The target is zeta toxin from Bacteroidota, possibly a single domain of it.

Target sequence: MLVFWLNSEELAISRVETRVKEGGHHIPEDVIRRRYKSGLKNFFNLYLAKVDNWLFVNNSGDTYEIIAEGALKEETISNVEQWEDLKRNYYGN

Starting nanobody, numbered sequentially along the chain: QVQLQESGGGLVQAGGSLRLSCTYSGQTSGIYSMGWFRQAPGKERETVATIRMLSGITQYADAVKGRFTISRDNAKDTVYLEMNSLKPEDTAVYYCASLSLRYLETGALNWGQGTQVTVSS

Folding the sequences together gives this model.
Amino acid sequence: MLVFWLNSEELAISRVETRVKEGGHHIPEDVIRRRYKSGLKNFFNLYLAKVDNWLFVNNSGDTYEIIAEGALKEETISNVEQWEDLKRNYYGN
Amino acid sequence: QVQLQESGGGLVQAGGSLRLSCTYSGQTSGIYSMGWFRQAPGKERETVATIRMLSGITQYADAVKGRFTISRDNAKDTVYLEMNSLKPEDTAVYYCASLSLRYLETGALNWGQGTQVTVSS
Repeated sequence: MLVFWLNSEELAISRVETRVKEGGHHIPEDVIRRRYKSGLKNFFNLYLAKVDNWLFVNNSGDTYEIIAEGALKEETISNVEQWEDLKRNYYGN
Repeated sequence: QVQLQESGGGLVQAGGSLRLSCTYSGQTSGIYSMGWFRQAPGKERETVATIRMLSGITQYADAVKGRFTISRDNAKDTVYLEMNSLKPEDTAVYYCASLSLRYLETGALNWGQGTQVTVSS
């Protein structure tokens, strides 16, 4: 399971807007915000415990940054501050 | 762009040991895995060993299991191949390669220039 994370809802809206200009389907802003939140809540509360292999990637900048990986029933964390912030916001909520 | 520089090749007697190094630089935050590959004259390039850059999960070709060890030193931005119990059939040019997340679906690799390993009997 590969997760490309954008570090704000505003960035997610901006990326969808760019895709629409390139010929993609329009998605209302409120739908984007709901999908962003529910996607992260589902990952932390449902998939994290059930999926054997996953990679969580910050795709907010010009380059990818690997935040965390789950493999062999172990978590390996590269960016502790971002990972803890994500868990505070979405885990158990 | 990721830049790769191999070193540590040379001439060694059968049964000997050698350590290869691969220093990586540039846009390295997106590297998913790195590996060592080798190509003997007249043969196709083959996978020797790979390592996932975050988890440290390794894989080895059957021909080198128990003799070769791949590892990473995060502080030095370097991946190593420790080669022990070397055999003449290990003679090849050894290449370092990286797999960036950008190319994960295609498997397209970024290659170093290679370093010669020659094992004499």

All structures and binding effects here are a model's informed guesses, not measurements.

The first candidate made the swap R102G in the binder's CDR3. Arg102 had no assignable partner, since the starting nanobody could not be placed reliably on the target. The prediction marked the swap as a downgrade to binding. The variant's placement was also uncertain, so no contact explained the loss.

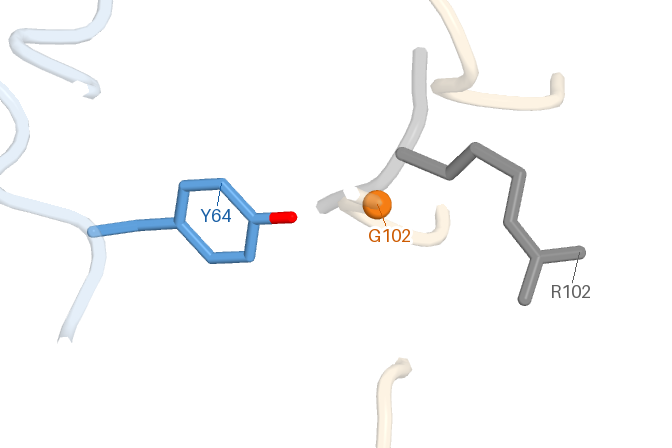
R102G near target Tyr64, with the old binder overlaid on the new pose (old side chain gray, new one orange, target residues blue). Dashes in these pictures mark polar contacts in a single prediction; the discussion ignores those that don't recur across predictions.

Y32K replaced a CDR1 aromatic ring, its contacts likewise unknown, with a flexible, charged chain. With lysine in place, the binder was predicted to underperform the parent sequence. No trustworthy pose emerged to show why.

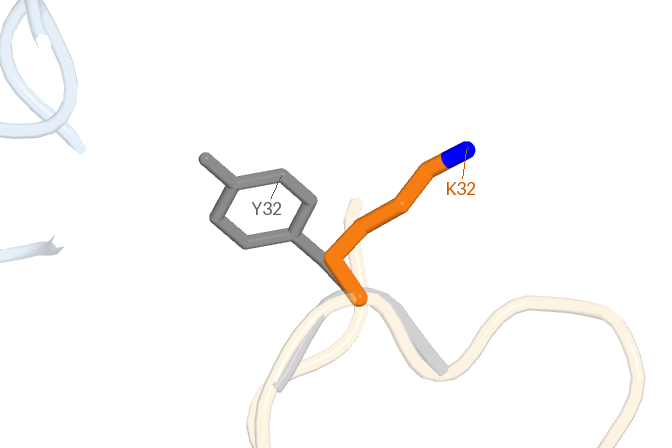
Y32K, with the old binder overlaid on the new pose and no target residue close enough to draw.

G30R in CDR1 and L54F in CDR2 enlarged two residues that had no established partners. This candidate's affinity was estimated to be lower than the parent's. Its position stayed unresolved, and neither swap could be blamed individually.

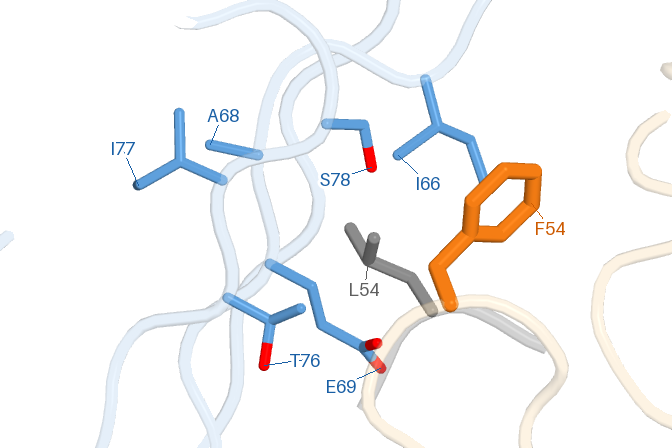
L54F beside target Ile66, Glu69, Thr76 and Ser78.

E105G removed an acidic CDR3 side chain whose surroundings were undetermined. The predicted hold on the target became looser. Glycine may have made the loop too flexible, but there was still no dependable pose to support that idea.

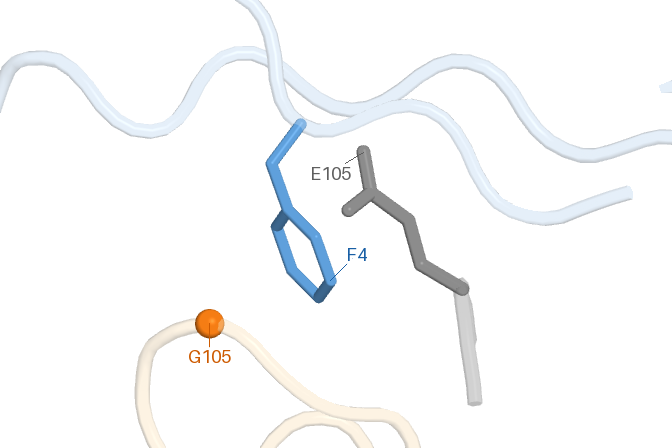
E105G near target Phe4, with the old binder overlaid on the new pose.

The next candidate combined S29R in CDR1 with L101V in CDR3, where neither old residue had known contacts. It was modelled as a far stronger binder and became the parent sequence. A credible pose now appeared. Arg29 lay against target Glu65, formed a salt bridge with it, and made a backbone-to-backbone hydrogen bond with target Ile66. Val101 nestled against target Val57 and Tyr64. Charge pairing and a compact hydrophobic fit plausibly both helped, though this candidate could not separate them.

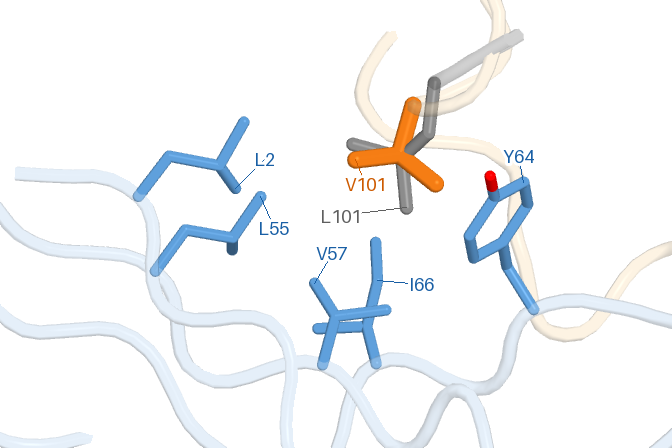
L101V among target Leu2, Leu55, Val57, Tyr64 and Ile66.

R52G and L54F altered CDR2, where Arg52 formed a salt bridge with target Glu69 and Leu54 rested on target Ala68, Glu69, Thr76 and Ser78. Taking on both was predicted to bring a large loss of binding. The pose became uncertain again. The missing charge, crowding by the phenyl ring, or both could have been responsible.

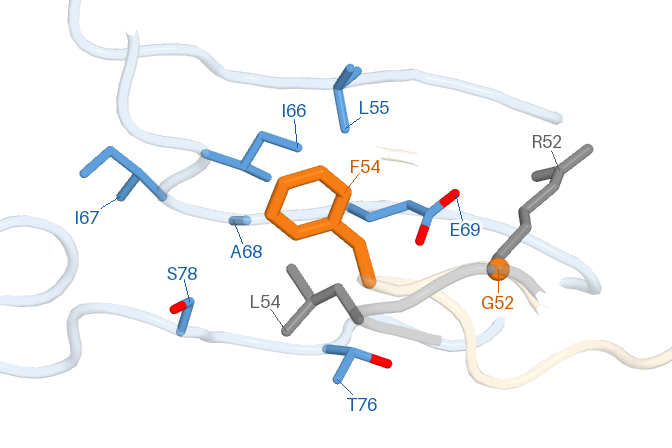
L54F and R52G overlaid on the parent's pose, near target Ile66, Glu69, Thr76 and Ser78.

R29Y and R52F put aromatic rings in place of the arginines paired with target Glu65 and Glu69. The model rated this a severe downgrade and could no longer settle on a placement. Neither ring could form a salt bridge, so the two acidic side chains had probably lost valuable partners.

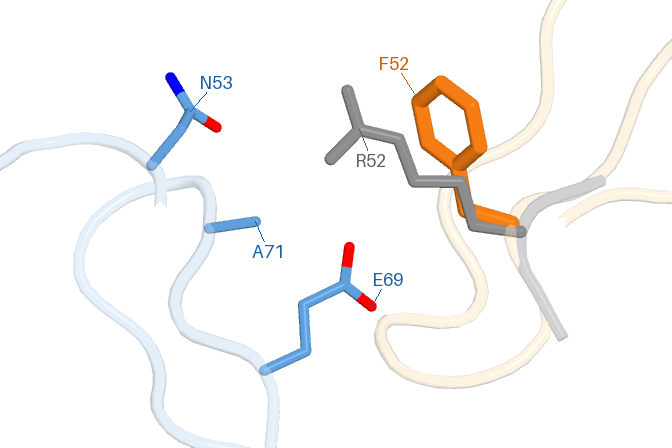
R52F overlaid on the parent's pose, near target Asn53, Glu69 and Ala71.

L109Y changed a CDR3 residue that made no consistent contact with the target. With tyrosine in place, the binder was predicted to outperform the parent, and the swap was carried forward. Tyr109 also stayed clear of the target, so any benefit was presumably indirect, perhaps through the loop's shape.

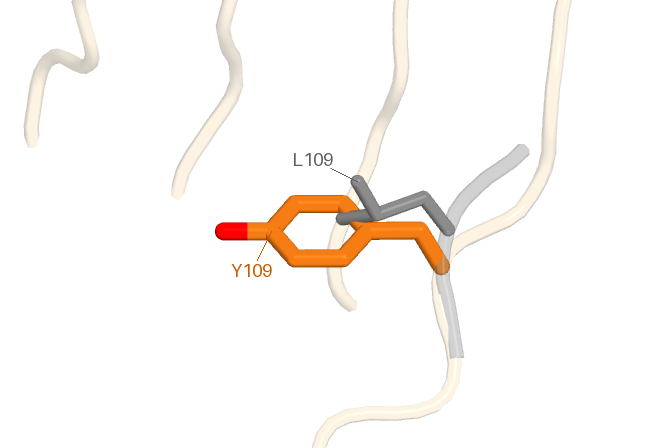
L109Y, with no target residue close enough to draw.

Q27S and I57V shortened two binder side chains: Gln27 in CDR1, which leaned on target Thr63, and Ile57 in CDR2, which met target Leu72. Estimated affinity fell below the parent's. Ser27 only grazed Thr63, while the valine still reached Leu72. Reduced packing at either site may have outweighed the return of the salt bridge from Arg29 to target Glu65, which the parent's model had lacked.

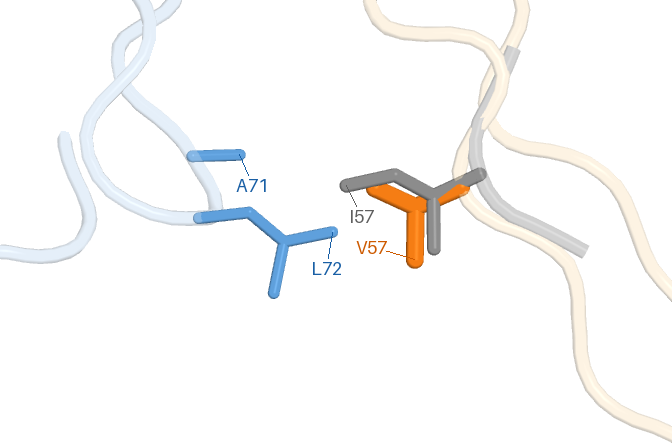
I57V beside target Ala71 and Leu72.

R52Y, on its own, replaced the arginine bridging to target Glu69. The computed hold was much looser. Tyr52 found no stable partner, binder Ser55 lost its hydrogen bonds to Glu69, and binder Ile57 came away from target Leu72. The salt bridge therefore seemed to steady the neighbouring CDR2 contacts as well.

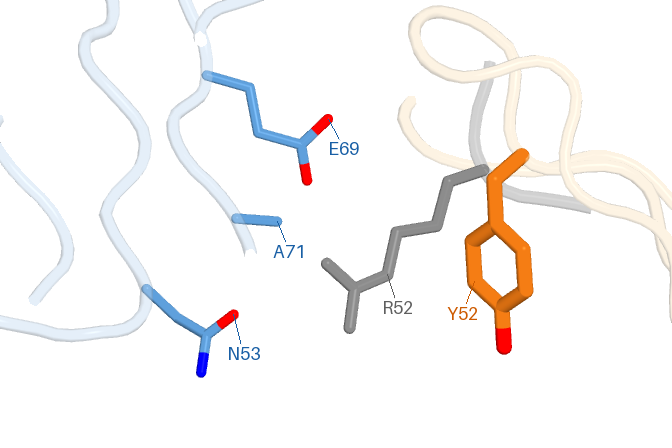
R52Y near target Asn53, Glu69 and Ala71.

V101L restored the original leucine where valine sat among target Phe4, Leu55, Val57 and Tyr64. This candidate was modelled as a far weaker binder. Leucine kept the last three contacts and traded Phe4 for Ile66, but the backbone hydrogen bonds from binder Arg29 to target Ile66 and from binder Gly30 to target Tyr64 disappeared. The longer side chain may have fitted poorly enough to shift CDR1. This also suggested that valine had contributed to the earlier paired gain.

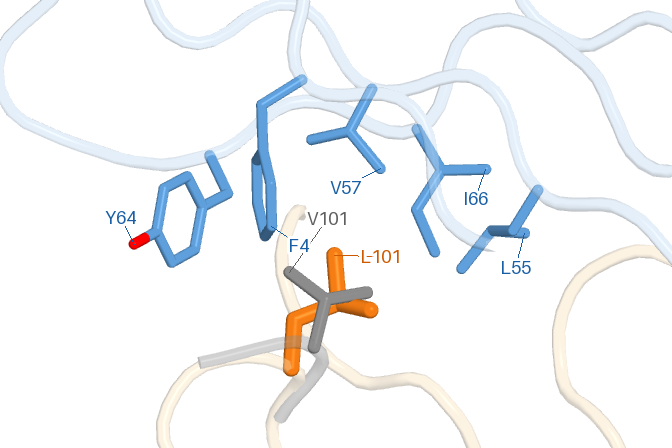
V101L among target Phe4, Leu55, Val57, Tyr64 and Ile66.

L54V trimmed the CDR2 leucine lying against target Ala68, Glu69, Thr76 and Ser78. The predicted result was improved binding, and this candidate became the parent sequence. Val54 kept the last three partners and touched Ile66 instead of Ala68. A short, branched side chain apparently sat more comfortably here, consistent with the poor showing of both candidates that carried phenylalanine.

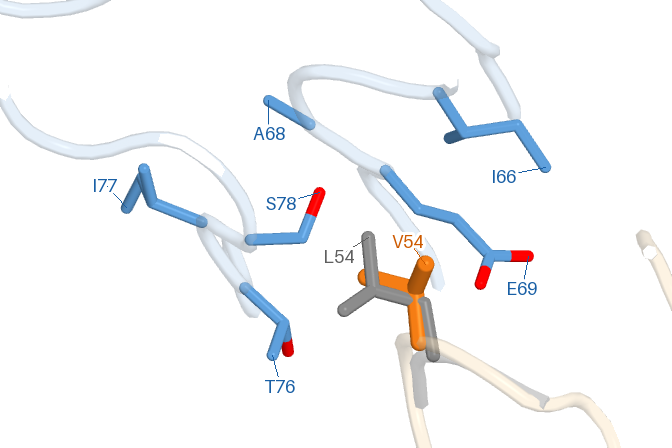
L54V beside target Ile66, Ala68, Glu69, Thr76 and Ser78.

G30N and R102M changed two neighbours of target Tyr64: Gly30 hydrogen-bonded to it backbone to backbone, and Arg102 rested against it. The pair counted as a predicted downgrade. Both new residues touched Tyr64, but the backbone bond was gone. Glycine may allow a geometry that asparagine does not, although the methionine could also have cost something.

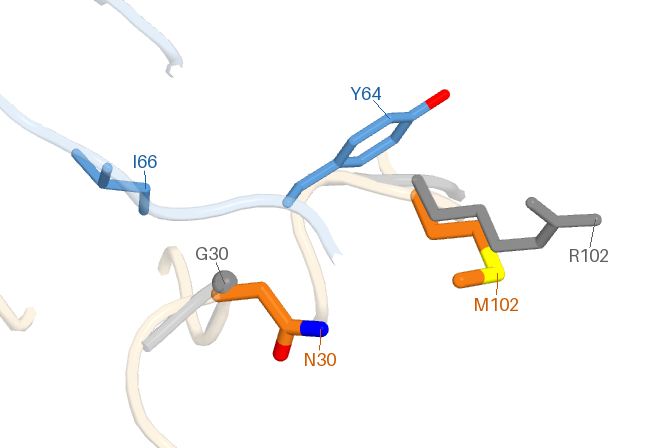
G30N and R102M near target Tyr64 and Ile66.

M34L changed a CDR1 residue with no lasting target contact, and L104M a CDR3 residue that just brushed target Leu55. With both in place, the binder was expected to roughly match the parent, which was retained. Leu34 stayed off the target and Met104 only skimmed Leu55, while binder Val101 exchanged target Tyr64 for Ile66. These conservative swaps probably lay too far out to matter much.

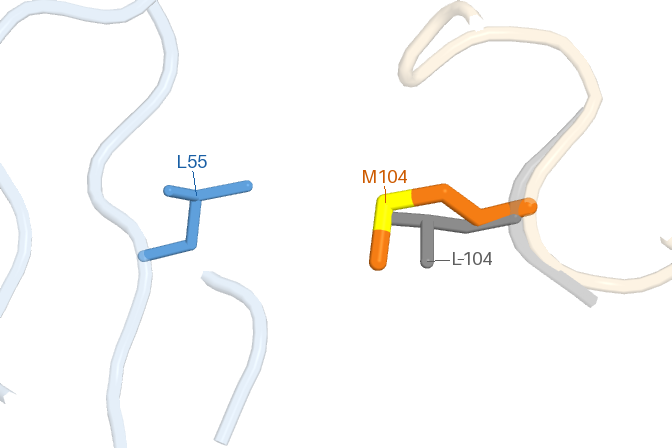
L104M near target Leu55.

V101L was then tried in the parent carrying Val54, where Val101 touched target Leu55, Val57 and Tyr64. Affinity was estimated to be lower than the parent's. Leucine reached the same three residues, so the contacts did not explain the drop, but a second loss supported a preference for valine's compact shape.

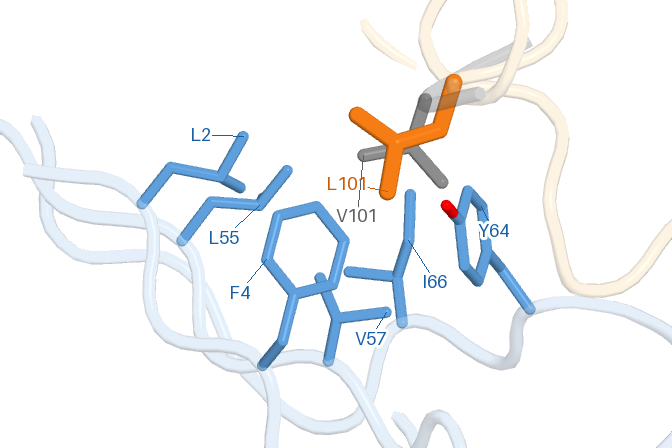
V101L among target Leu2, Phe4, Leu55, Val57, Tyr64 and Ile66.

R29V and R52F replaced Arg29, which lay along target Glu65 and backbone-bonded to target Ile66, and Arg52, the partner of target Glu69. The modelled hold became far looser, and no reliable pose remained. Losing Arg52 may have been enough, given the R52Y result, so the cost of Val29 was unknown.

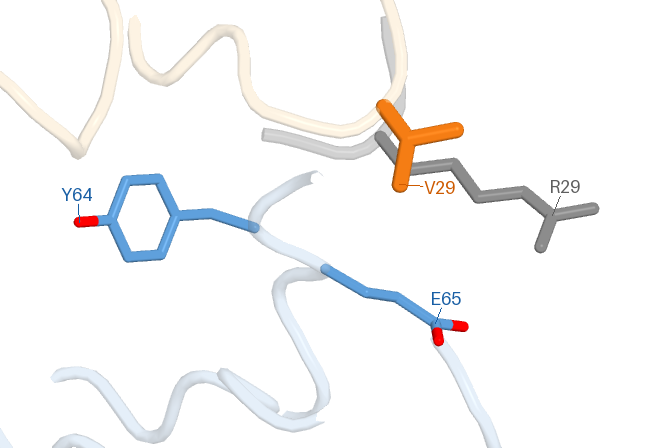
R29V near target Tyr64 and Glu65.

I57K put a charge where the binder's isoleucine met target Leu72. The candidate was computed to be a weaker binder than its parent. Lys57 made no persistent contact, and nearby Ser55 lost its packing and one hydrogen bond with target Glu69, although binder Val101 picked up target Ile66. Lysine was probably a poor substitute against leucine's nonpolar surface.

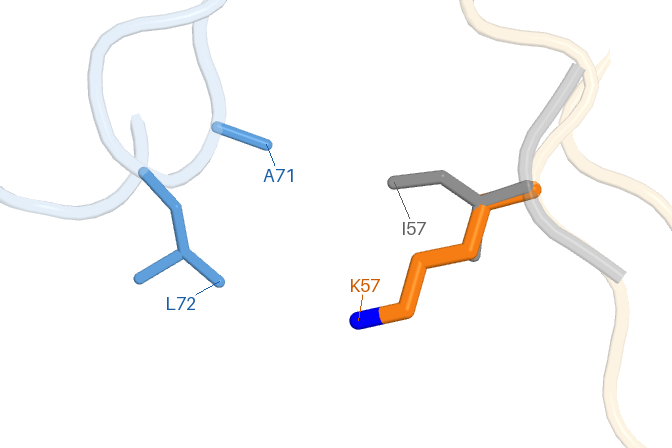
I57K near target Ala71 and Leu72.

L104I reshaped the CDR3 side chain that glanced off target Leu55. The prediction was essentially no change in binding, and the parent stood. Ile104 settled against target Leu2 and binder Val101 added target Ile66, so extra hydrophobic contact at this edge seemed to buy little.

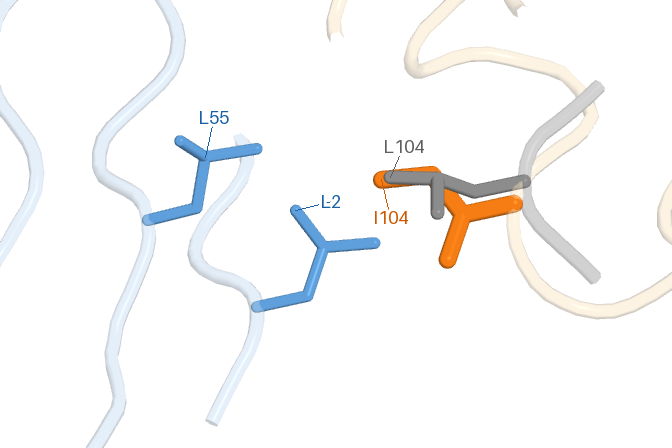
L104I near target Leu2 and Leu55.

R52L put an aliphatic side chain in place of the arginine paired with target Glu69. The model judged it a major downgrade. Leu52 hardly reached Glu69, and binder Ser55 no longer nestled against that residue. Like every other replacement tried here, leucine lacked the positive charge, the likeliest common cause of the losses.

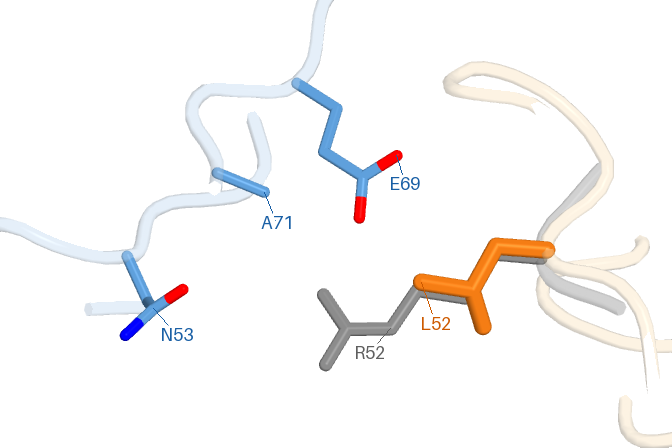
R52L near target Asn53, Glu69 and Ala71.

The best design overall carried S29R, L54V, L101V and L109Y. It had a confidently modelled interface and was predicted to bind far better than the starting nanobody.

Final sequence: QVQLQESGGGLVQAGGSLRLSCTYSGQTRGIYSMGWFRQAPGKERETVATIRMVSGITQYADAVKGRFTISRDNAKDTVYLEMNSLKPEDTAVYYCASLSVRYLETGAYNWGQGTQVTVSS

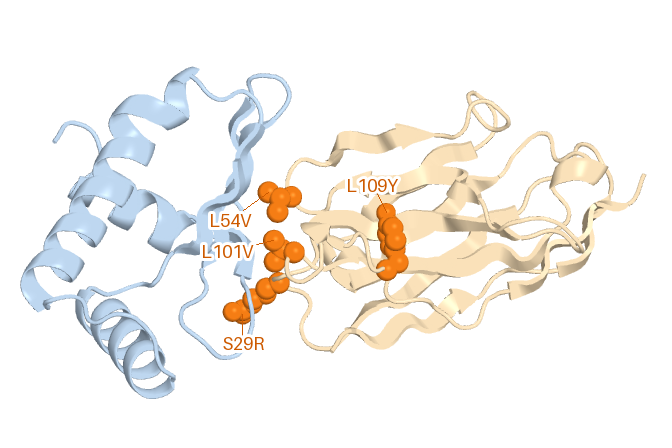
The final complex, with the target pale blue, the binder pale orange and the side chains that differ from the start as orange spheres.

For this target, the predictions favor a positive partner for its Glu69, supplied by binder Arg52 and supported by hydrogen bonds from binder Ser55. They also favor compact hydrophobic side chains: binder Val101 against target Leu55, Val57 and Tyr64, and binder Val54 against target Ile66, Glu69, Thr76 and Ser78. Binder position 57 appears to need a nonpolar residue, such as isoleucine, for target Leu72.

In CDR1, the models favor keeping the backbone bonds from Arg29 and Gly30 to target Ile66 and Tyr64. Arg29 also lies along target Glu65, though its salt bridge came and went and the residue was never swapped alone. Binder Gln27, Tyr32 and Arg102 complete the interface at target Thr63, Leu55 and Tyr64, respectively. Elsewhere in CDR3, tyrosine is favored at 109 despite making no steady contact, and position 104 tolerates similar hydrophobic residues.

The predictions argue against an uncharged residue at binder position 52, leucine at 101 and lysine at 57. Phenylalanine at 54 and replacements for Gly30 also look unpromising, though these were only tried alongside other swaps.